Reshaping a minibinder against a Streptomyces metal-binding protein

The target is a TIGR03086 family metal-binding protein from Streptomyces, possibly just one domain of it, and the binder is a helical protein of 84 residues.

Target sequence: MNDTDSTLLSHFDIASEGFSDRLSRLRAMPDTCWENATPCTEWNVRQLVNHMIQGSRIYTSLLRGGSSAEFMANLDHEALDGDLVTTYRDAVAECRAAFHAVGALDQIVDYPFGPVPGRQLLGLYVVDAVTHTWDLARAVQLDERLDAHTVRWILDNFPWIYHDVSESPLTDSNRYYGPPTEAPTSDTSQQGRLLHTMGRKP

Starting binder: MDVKGMSFEELLELVEKELPPEIAKKIKKSARAARPWFRHLPLPPASAENGKENYKAYFRGKFPDLSPELNELIDALVEEVFAQ

Co-folded model of the target and the binder:
């Protein structure tokens, strides 16, 4: 298809490690930090971390032939056991392996908002993980700086990452809808632009 | 029943009142988990409608013997899961 698959897989690693790094630092912080509010107003820190664990597991299921119904069935599962840092790390490792499997990026998965190729699902994961890295960092006063290369990549590829394949097939031409990010000069921070796009107020 | 204009929390209360307790518990737990997942995604309108239809179909498959009136209540709850 193109040379972007290697780039996608590298951004998965950067995004998941960004979240994992902040999550690991939580071990050295007071246990009350798990109950801190986050920018996701419905979630405290514990619930945000659970979303990331379950999101990784659900994406793994989709890549392995799981259905949108199974996606819906797993939304309310909670990672209740033990060390959530280790649980997240294990869930991400399984998800990573699923994306690396032969044909994984080309197959169409039953994403509940519309069928998508695996490479589009990977892009969705990257945006989610990068955005929630900021949410966690804000909630527990860790480093809020996101990886600049990944942020730029998300902004450049945002149109195809969120492309509605039910309206037209995702193709190489759809991947370049033009930069929605030829930004007004009023917001010079790429990170600020991404966070505003994702409904945050940095 | 008239569910128009009811908030997410009002619809959850109505679900608790009108459905068998075991079914109501499962629906409430699912919807409370789903709302923060879905309401903040930057979804195109067609994708959001797909998500709503899939979630409605999920509940119909999971609880296939509910009356049309109870299915309407669940559908209204699903609409509010995606509401800003």
């Amino acid at each position: 298809m193109n040379d972007t698959d290697s780039t996608l897989l590298s951004h998965f690693d950067i995004a998941s490690e960004g979240f994992s790094d902040r999550l690991s630092r939580l071990r050295a912080m007071p246990d009350t930090c798990w109950e801190n509010a986050t920018p996701c107003t419905e979630w405290n820190v514990r619930q945000l971390v659970n979303h990331m664990i379950q999101g990784s597991r659900i994406y793994t299921s989709l890549l392995r032939g799981g259905s949108s119904a199974e996606f819906m069935a797993n939304l309310d599962h909670e990672a209740l056991d033990g060390d959530l840092v280790t649980t997240y790390r294990d869930a991400v490792a399984e998800c990573r392996a699923a994306f690396h499997a032969v044909g994984a990026l080309d197959q169409i998965v039953d994403y509940p908002f519309g069928p998508v190729p695996g490479r589009q699902l990977l892009g969705l994961y990257v945006v989610d993980a990068v955005t929630h890295t900021w949410d966690l960092a804000r909630a527990v006063q860790l480093d809020e700086r996101l990886d600049a290369h990944t942020v730029r990549w998300i902004l450049d590829n945002f149109p195809w990452i969120y492309h509605d394949v039910s309206e037209s097939p995702l193709t190489d031409s759809n991947r370049y809808y033009g930069p929605p990010t030829e930004a007004p000069t009023s917001d010079t921070s790429q990170q600020g632009r991404l966070l505003h796009t994702m409904g945050r107020k940095p | 029943m008239d569910v128009k204009g009811m908030s997410f929390e009002e619809l959850l209360e109505l679900v608790e009142k009108e459905l068998p307790p075991e079914i109501a518990k499962k629906i409430k737990k699912s919807a409370r988990a789903a709302r923060p997942w879905f309401r903040h995604l930057p979804l195109p309108p067609a994708s959001a409608e797909n998500g709503k239809e899939n979630y409605k179909a999920y509940f119909r498959g999971k609880f296939p013997d509910l009356s049309p009136e109870l299915n309407e209540l669940i559908d209204a709850l699903v609409e509010e899961v995606f509401a800003q």

The site combines a greasy helical surface (I58, F71, M72, L75) with a loop carrying Y111, P112 and F113. Nearby lie F158, Y162, M198 and the acidic E42 and D76. The binder meets it mainly with its second helix, the following loop and its third helix.

All structures and effects on binding here come from computation, not experiment. Each variant carries one or two swaps in the binder and is compared with the incumbent, the best design so far.

Variant 1. P to L at position 42, with L to M at position 43, is predicted to bind worse. In the binder's loop, proline rests against the target's F158, Y162 and M198; leucine trades F158 for Y177. Methionine keeps the target's F113 and adds Y111, but the binder's H40 loses its hydrogen bond to the target's E42. Losing proline's stiffness may matter, though the swaps cannot be separated.

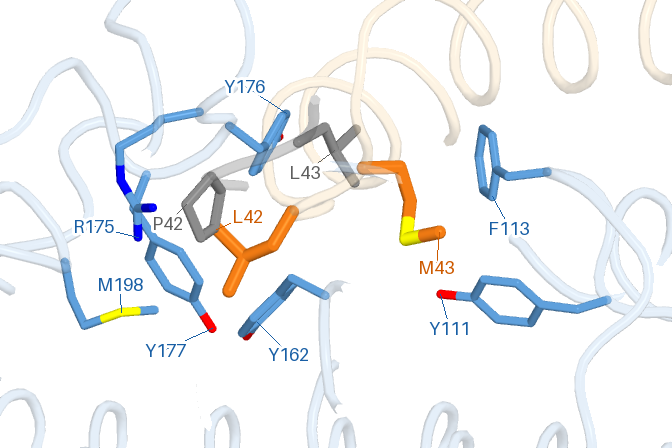
P to L at position 42 and L to M at position 43 near the target's Y111, F113, Y162 and M198, with old side chains gray, new ones orange and target residues blue. Dashes in these pictures mark polar contacts in a single prediction; the text goes by what most predictions agree on, which may be fewer bonds.

Variant 2. P to N at position 36, with L to R at position 41, scores far below the incumbent. The proline, in the second helix, lies against the target's E42 and W43, and the loop leucine against its F113. The variant cannot be placed reliably, so its contacts are unknown. Both swaps put polar groups where nonpolar ones fitted, and either could be responsible.

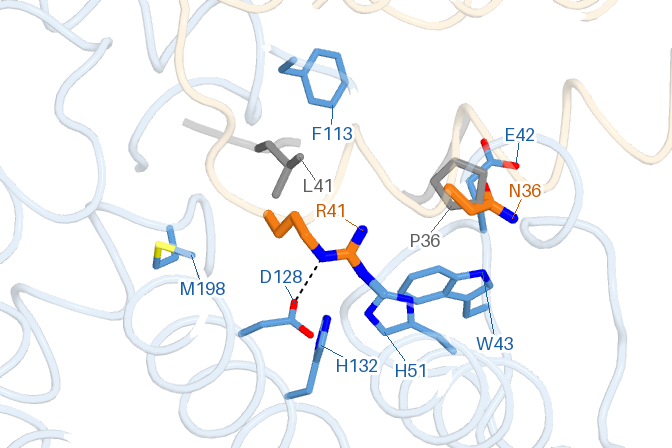
P to N at position 36 and L to R at position 41, with the target's E42, W43 and F113.

Variant 3. P to V at position 44, with F to N at position 82, leaves predicted binding about the same. The loop proline only grazes the target's Y162, while valine meets D164. In the fourth helix, asparagine gives up phenylalanine's contact with the target's F113. That contact may be dispensable, or gains elsewhere may offset it.

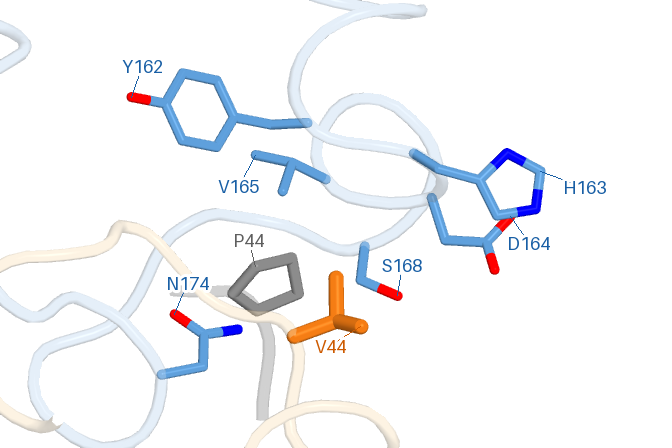
P to V at position 44, beside the target's Y162 and D164.

Variant 4. Y to I at position 58 is predicted to bind worse. From the third helix, tyrosine spans the target's A69, M72 and A73, whereas isoleucine falls short of A73. A broad ring probably covers this shallow, alanine-lined surface better than a short, branched side chain.

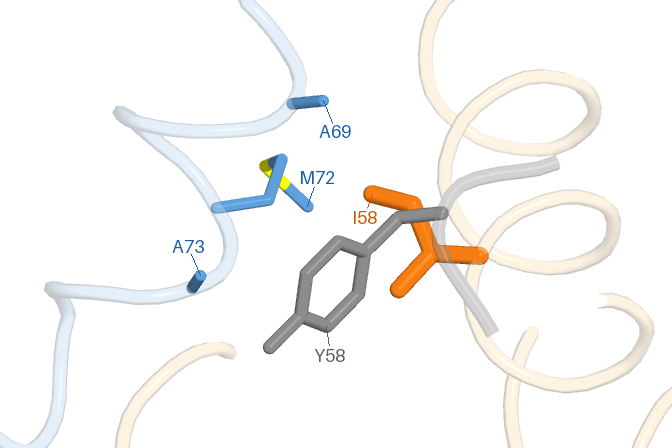
Y to I at position 58, against the target's A69, M72 and A73.

Variant 5. P to F at position 42 scores far below the incumbent. Phenylalanine keeps the target's Y162 but leaves F158 and M198 for P169 and Y177. The binder's H40 again loses its hydrogen bond to the target's E42. Both replacements tried here are larger and lose F158, suggesting that this niche suits a compact, rigid residue.

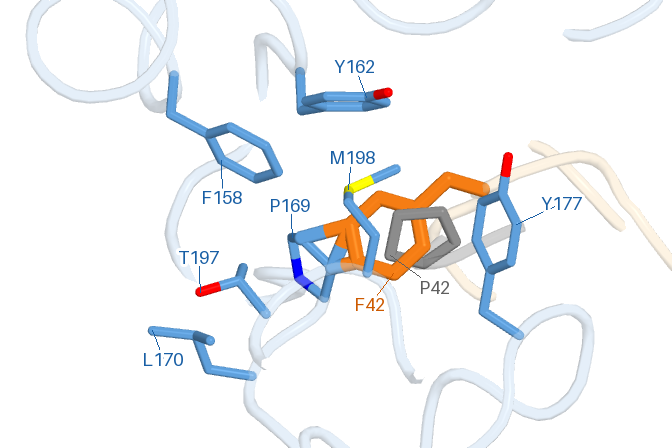
P to F at position 42, among the target's F158, Y162, P169, Y177 and M198.

Variant 6. With F to L at position 38, the design is predicted to bind much worse. This second-helix phenylalanine bridges the target's F71, M72, L75 and F113. Leucine keeps M72 and F113 and adds P112, but the whole binder shifts, drawing its W37 away from the target's G55. The larger ring seems to set how the helix sits.

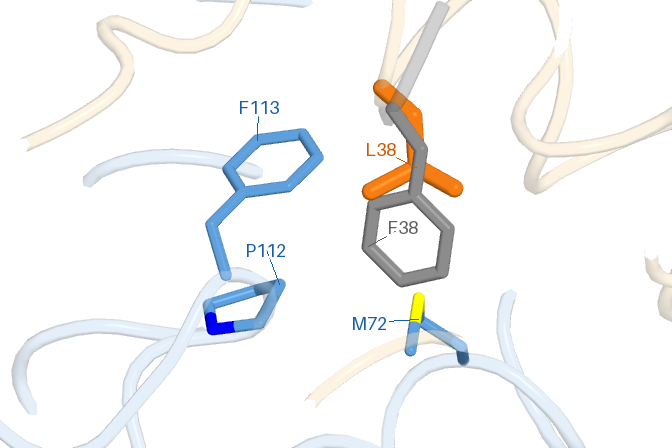
F to L at position 38 near the target's M72, P112 and F113, with the old binder laid onto the new pose.

Variant 7. N to H at position 50 scores above the incumbent and replaces it. Asparagine, in the third helix, touches the target's F113 and hydrogen-bonds to its backbone. Histidine drops that bond but lies against both F113 and G114. A flat ring may fit well over glycine, where no side chain is in the way.

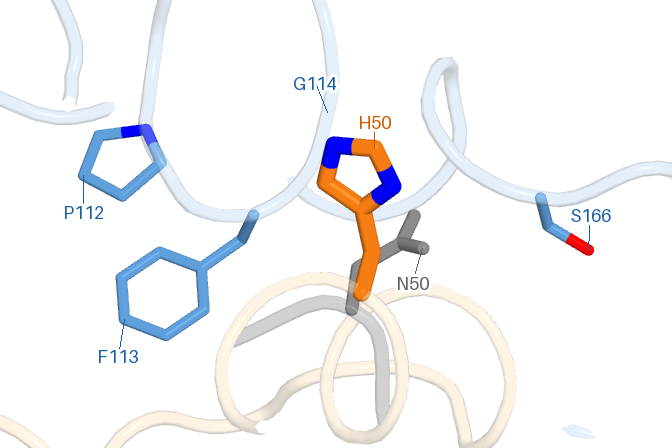
N to H at position 50, by the target's F113 and G114.

Variant 8. S to M at position 47 is predicted to bind better, and joins H50 in the new incumbent. Serine, also in the third helix, hardly reaches the target's F113. Methionine extends among Y111, F113 and Y162. Its flexible, sulfur-containing side chain suits aromatic surroundings and probably fills space that serine leaves empty.

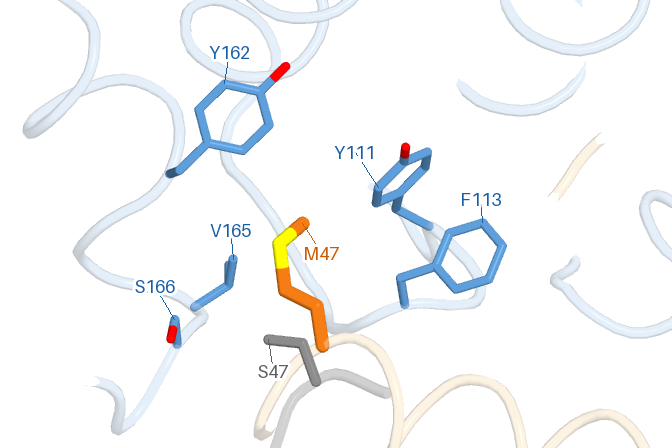
S to M at position 47, among the target's Y111, F113 and Y162.

Variant 9. L to M at position 41 scores level with the incumbent, so leucine stays. Both residues lean on the target's F113 from the binder's loop. They are similarly sized and nonpolar, which may be all this spot requires.

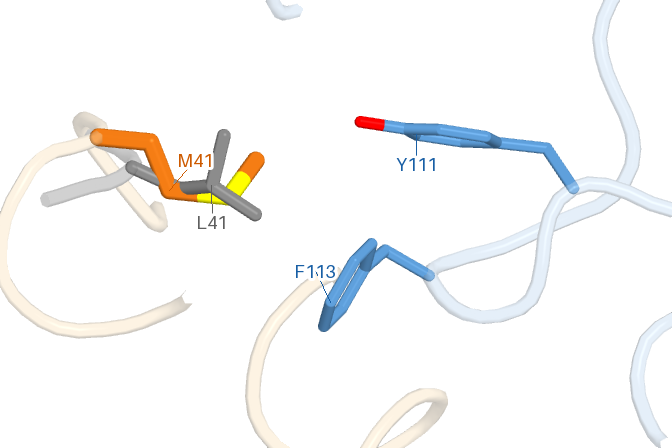
L to M at position 41, near the target's Y111 and F113.

Variant 10. N to Y at position 54 is predicted to bind worse. Asparagine, midway along the third helix, hydrogen-bonds to the backbone of the target's P112. Tyrosine instead meets S68 and M72 and bonds to the backbone of A69, while the binder's Y58 loses the target's A73. Despite its new contacts, the ring may crowd this part of the interface.

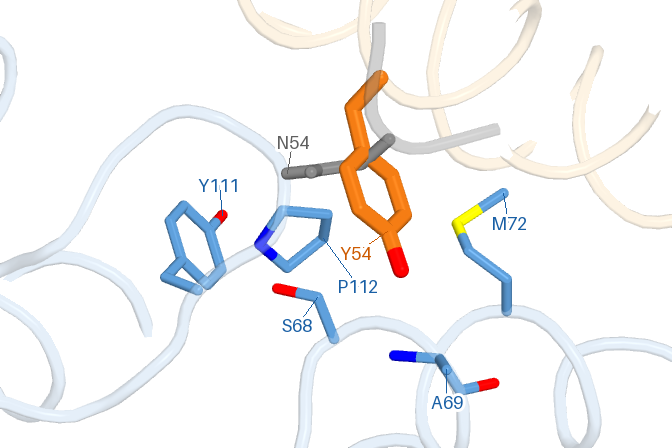
N to Y at position 54, with the target's S68, A69, M72 and P112.

Variant 11. N to S at position 54, with Q to R at position 84, scores above the incumbent, and both swaps carry forward. Serine sits against the target's P112 without asparagine's hydrogen bond. At the binder's tail, glutamine has no lasting contact and arginine just brushes the target's P179. A small residue at 54 may let the helix settle, but neither swap can claim the gain alone.

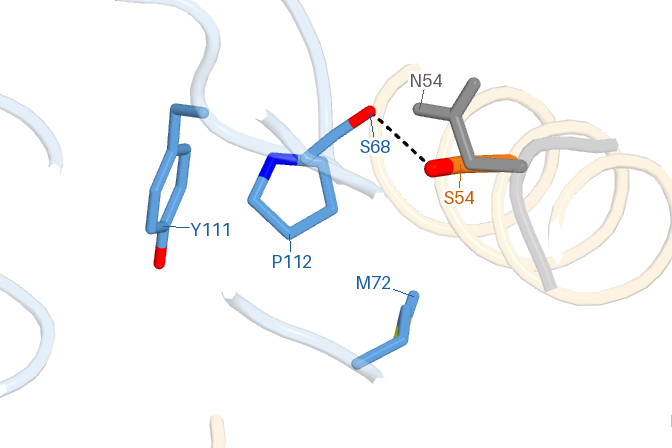
N to S at position 54, beside the target's P112 and M72.

Variant 12. A to L at position 34 is predicted to bind far worse. Alanine, in the second helix, only skims the target's L75. Leucine presses into M72 and L75, and the binder moves: its W37 loses the target's G55, its F38 loses L75 and its S54 loses P112. The added bulk probably acts as a wedge, at a cost that new polar contacts elsewhere do not repay.

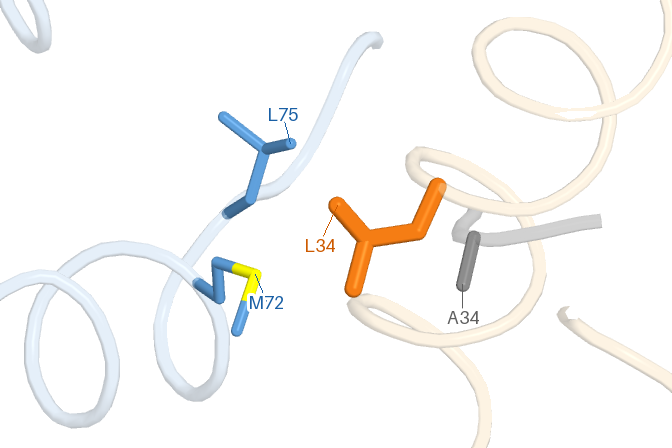
A to L at position 34, facing the target's M72 and L75.

Variant 13. M to S at position 47 scores far below the incumbent. Restoring serine gives up methionine's seat among the target's Y111, F113 and Y162, leaving only faint contact with F113 and D164. This reversal supports the idea that filling the aromatic cluster matters.

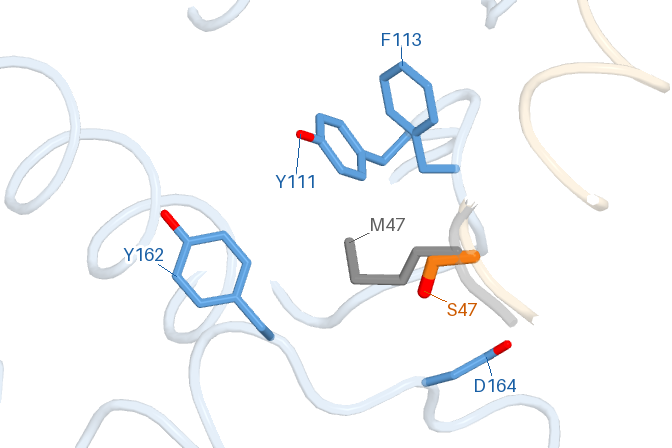
M to S at position 47, with the target's Y111, F113, Y162 and D164.

Variant 14. R to M at position 39 makes little difference to predicted binding, and arginine stays. From the second helix it forms a salt bridge with the target's E42, which methionine scarcely reaches. The bridge seems to add little, perhaps because water competes for both charges.

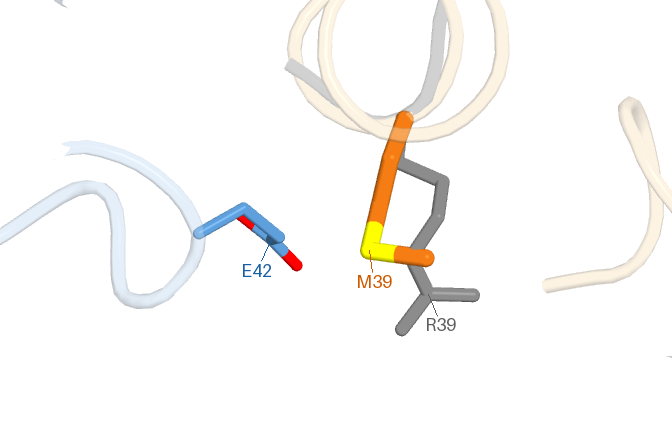
R to M at position 39, opposite the target's E42.

Variant 15. K to F at position 29, with L to D at position 41, is predicted to bind much worse. In the second helix, phenylalanine contacts the target's D76, as lysine does. Aspartate leaves the target's F113 and hydrogen-bonds to H132, but lies close to the like-charged D128. Repulsion and lost nonpolar contact are plausible causes, though removing a positive charge near D76 could also contribute.

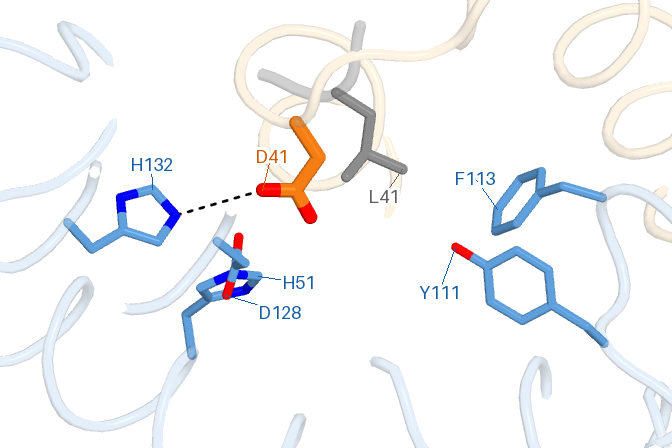
L to D at position 41, with the target's F113, D128 and H132.

Variant 16. Y to F at position 55 scores below the incumbent. Either ring rests on the target's M72 from the third helix, and the only chemical difference is tyrosine's hydroxyl. The contacts do not explain the drop.

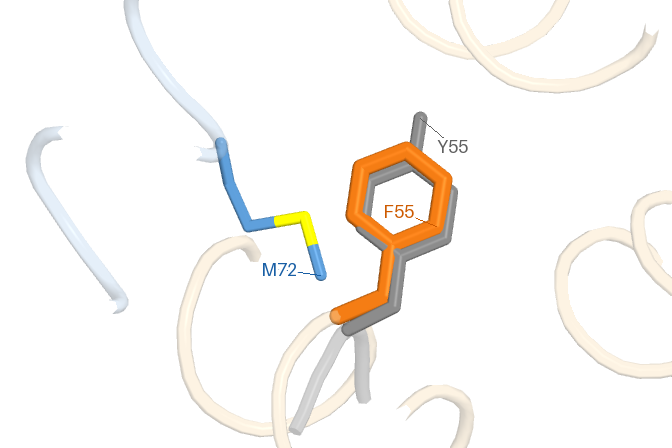
Y to F at position 55, next to the target's M72.

Variant 17. H to N at position 50 scores about even with the incumbent, which keeps histidine. Asparagine regains its hydrogen bond to the backbone of the target's F113 and now, like histidine, touches both F113 and G114. Histidine's earlier advantage seems to depend on its surroundings, which have since changed at positions 47 and 54.

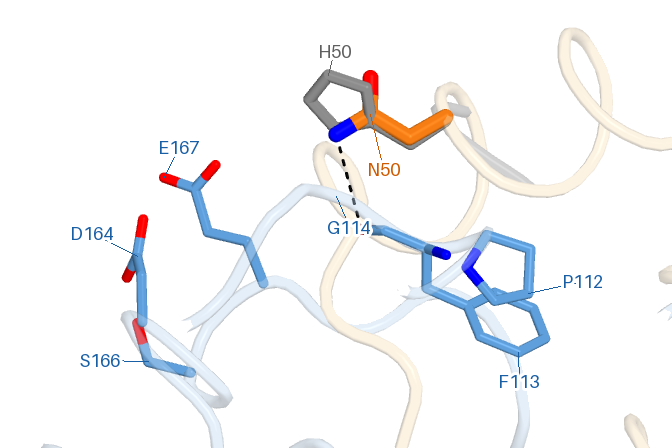
H to N at position 50, by the target's F113 and G114.

The best design overall is variant 11, which carries M47, H50, S54 and R84. It is predicted to bind far better than the starting binder, and its interface is modelled with confidence.

Final binder: MDVKGMSFEELLELVEKELPPEIAKKIKKSARAARPWFRHLPLPPAMAEHGKESYKAYFRGKFPDLSPELNELIDALVEEVFAR

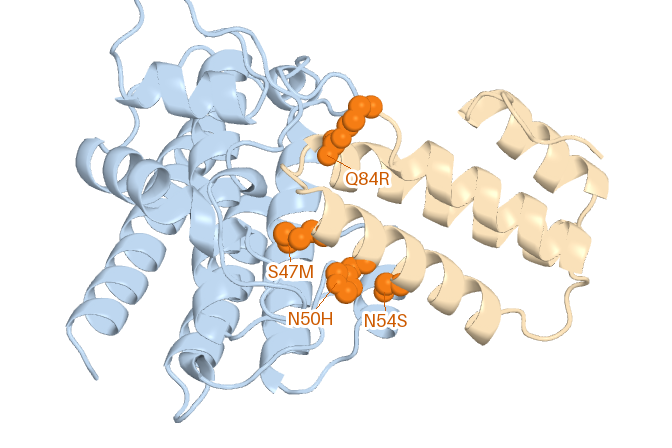
The final complex, with the target pale blue, the binder pale orange and the side chains that differ from the start as orange spheres.

What the predictions favor against this target is close, mostly nonpolar coverage of its helical patch and the aromatic cluster around its F113. On the binder's second helix, that means a large ring at position 38 and a small residue at 34. The binder's W37, never swapped, lies across the target's H51, G55, I58, F71 and L75. In the binder's loop, the predictions favor proline at 42 and leucine or methionine at 41.

On the third helix, the clearest gain comes from methionine at 47, reaching the target's Y111, F113 and Y162. Tyrosine is preferred at 55 and 58. Histidine or asparagine serves at 50, and serine fits at 54, though its benefit is only seen alongside the binder's R84. The salt bridge from position 39 appears optional.

The predictions argue against extra bulk at positions 34, 42 and 54, and against smaller side chains at 38, 47 and 58. Charge at 41 also looks risky, though it is only tested together with other swaps.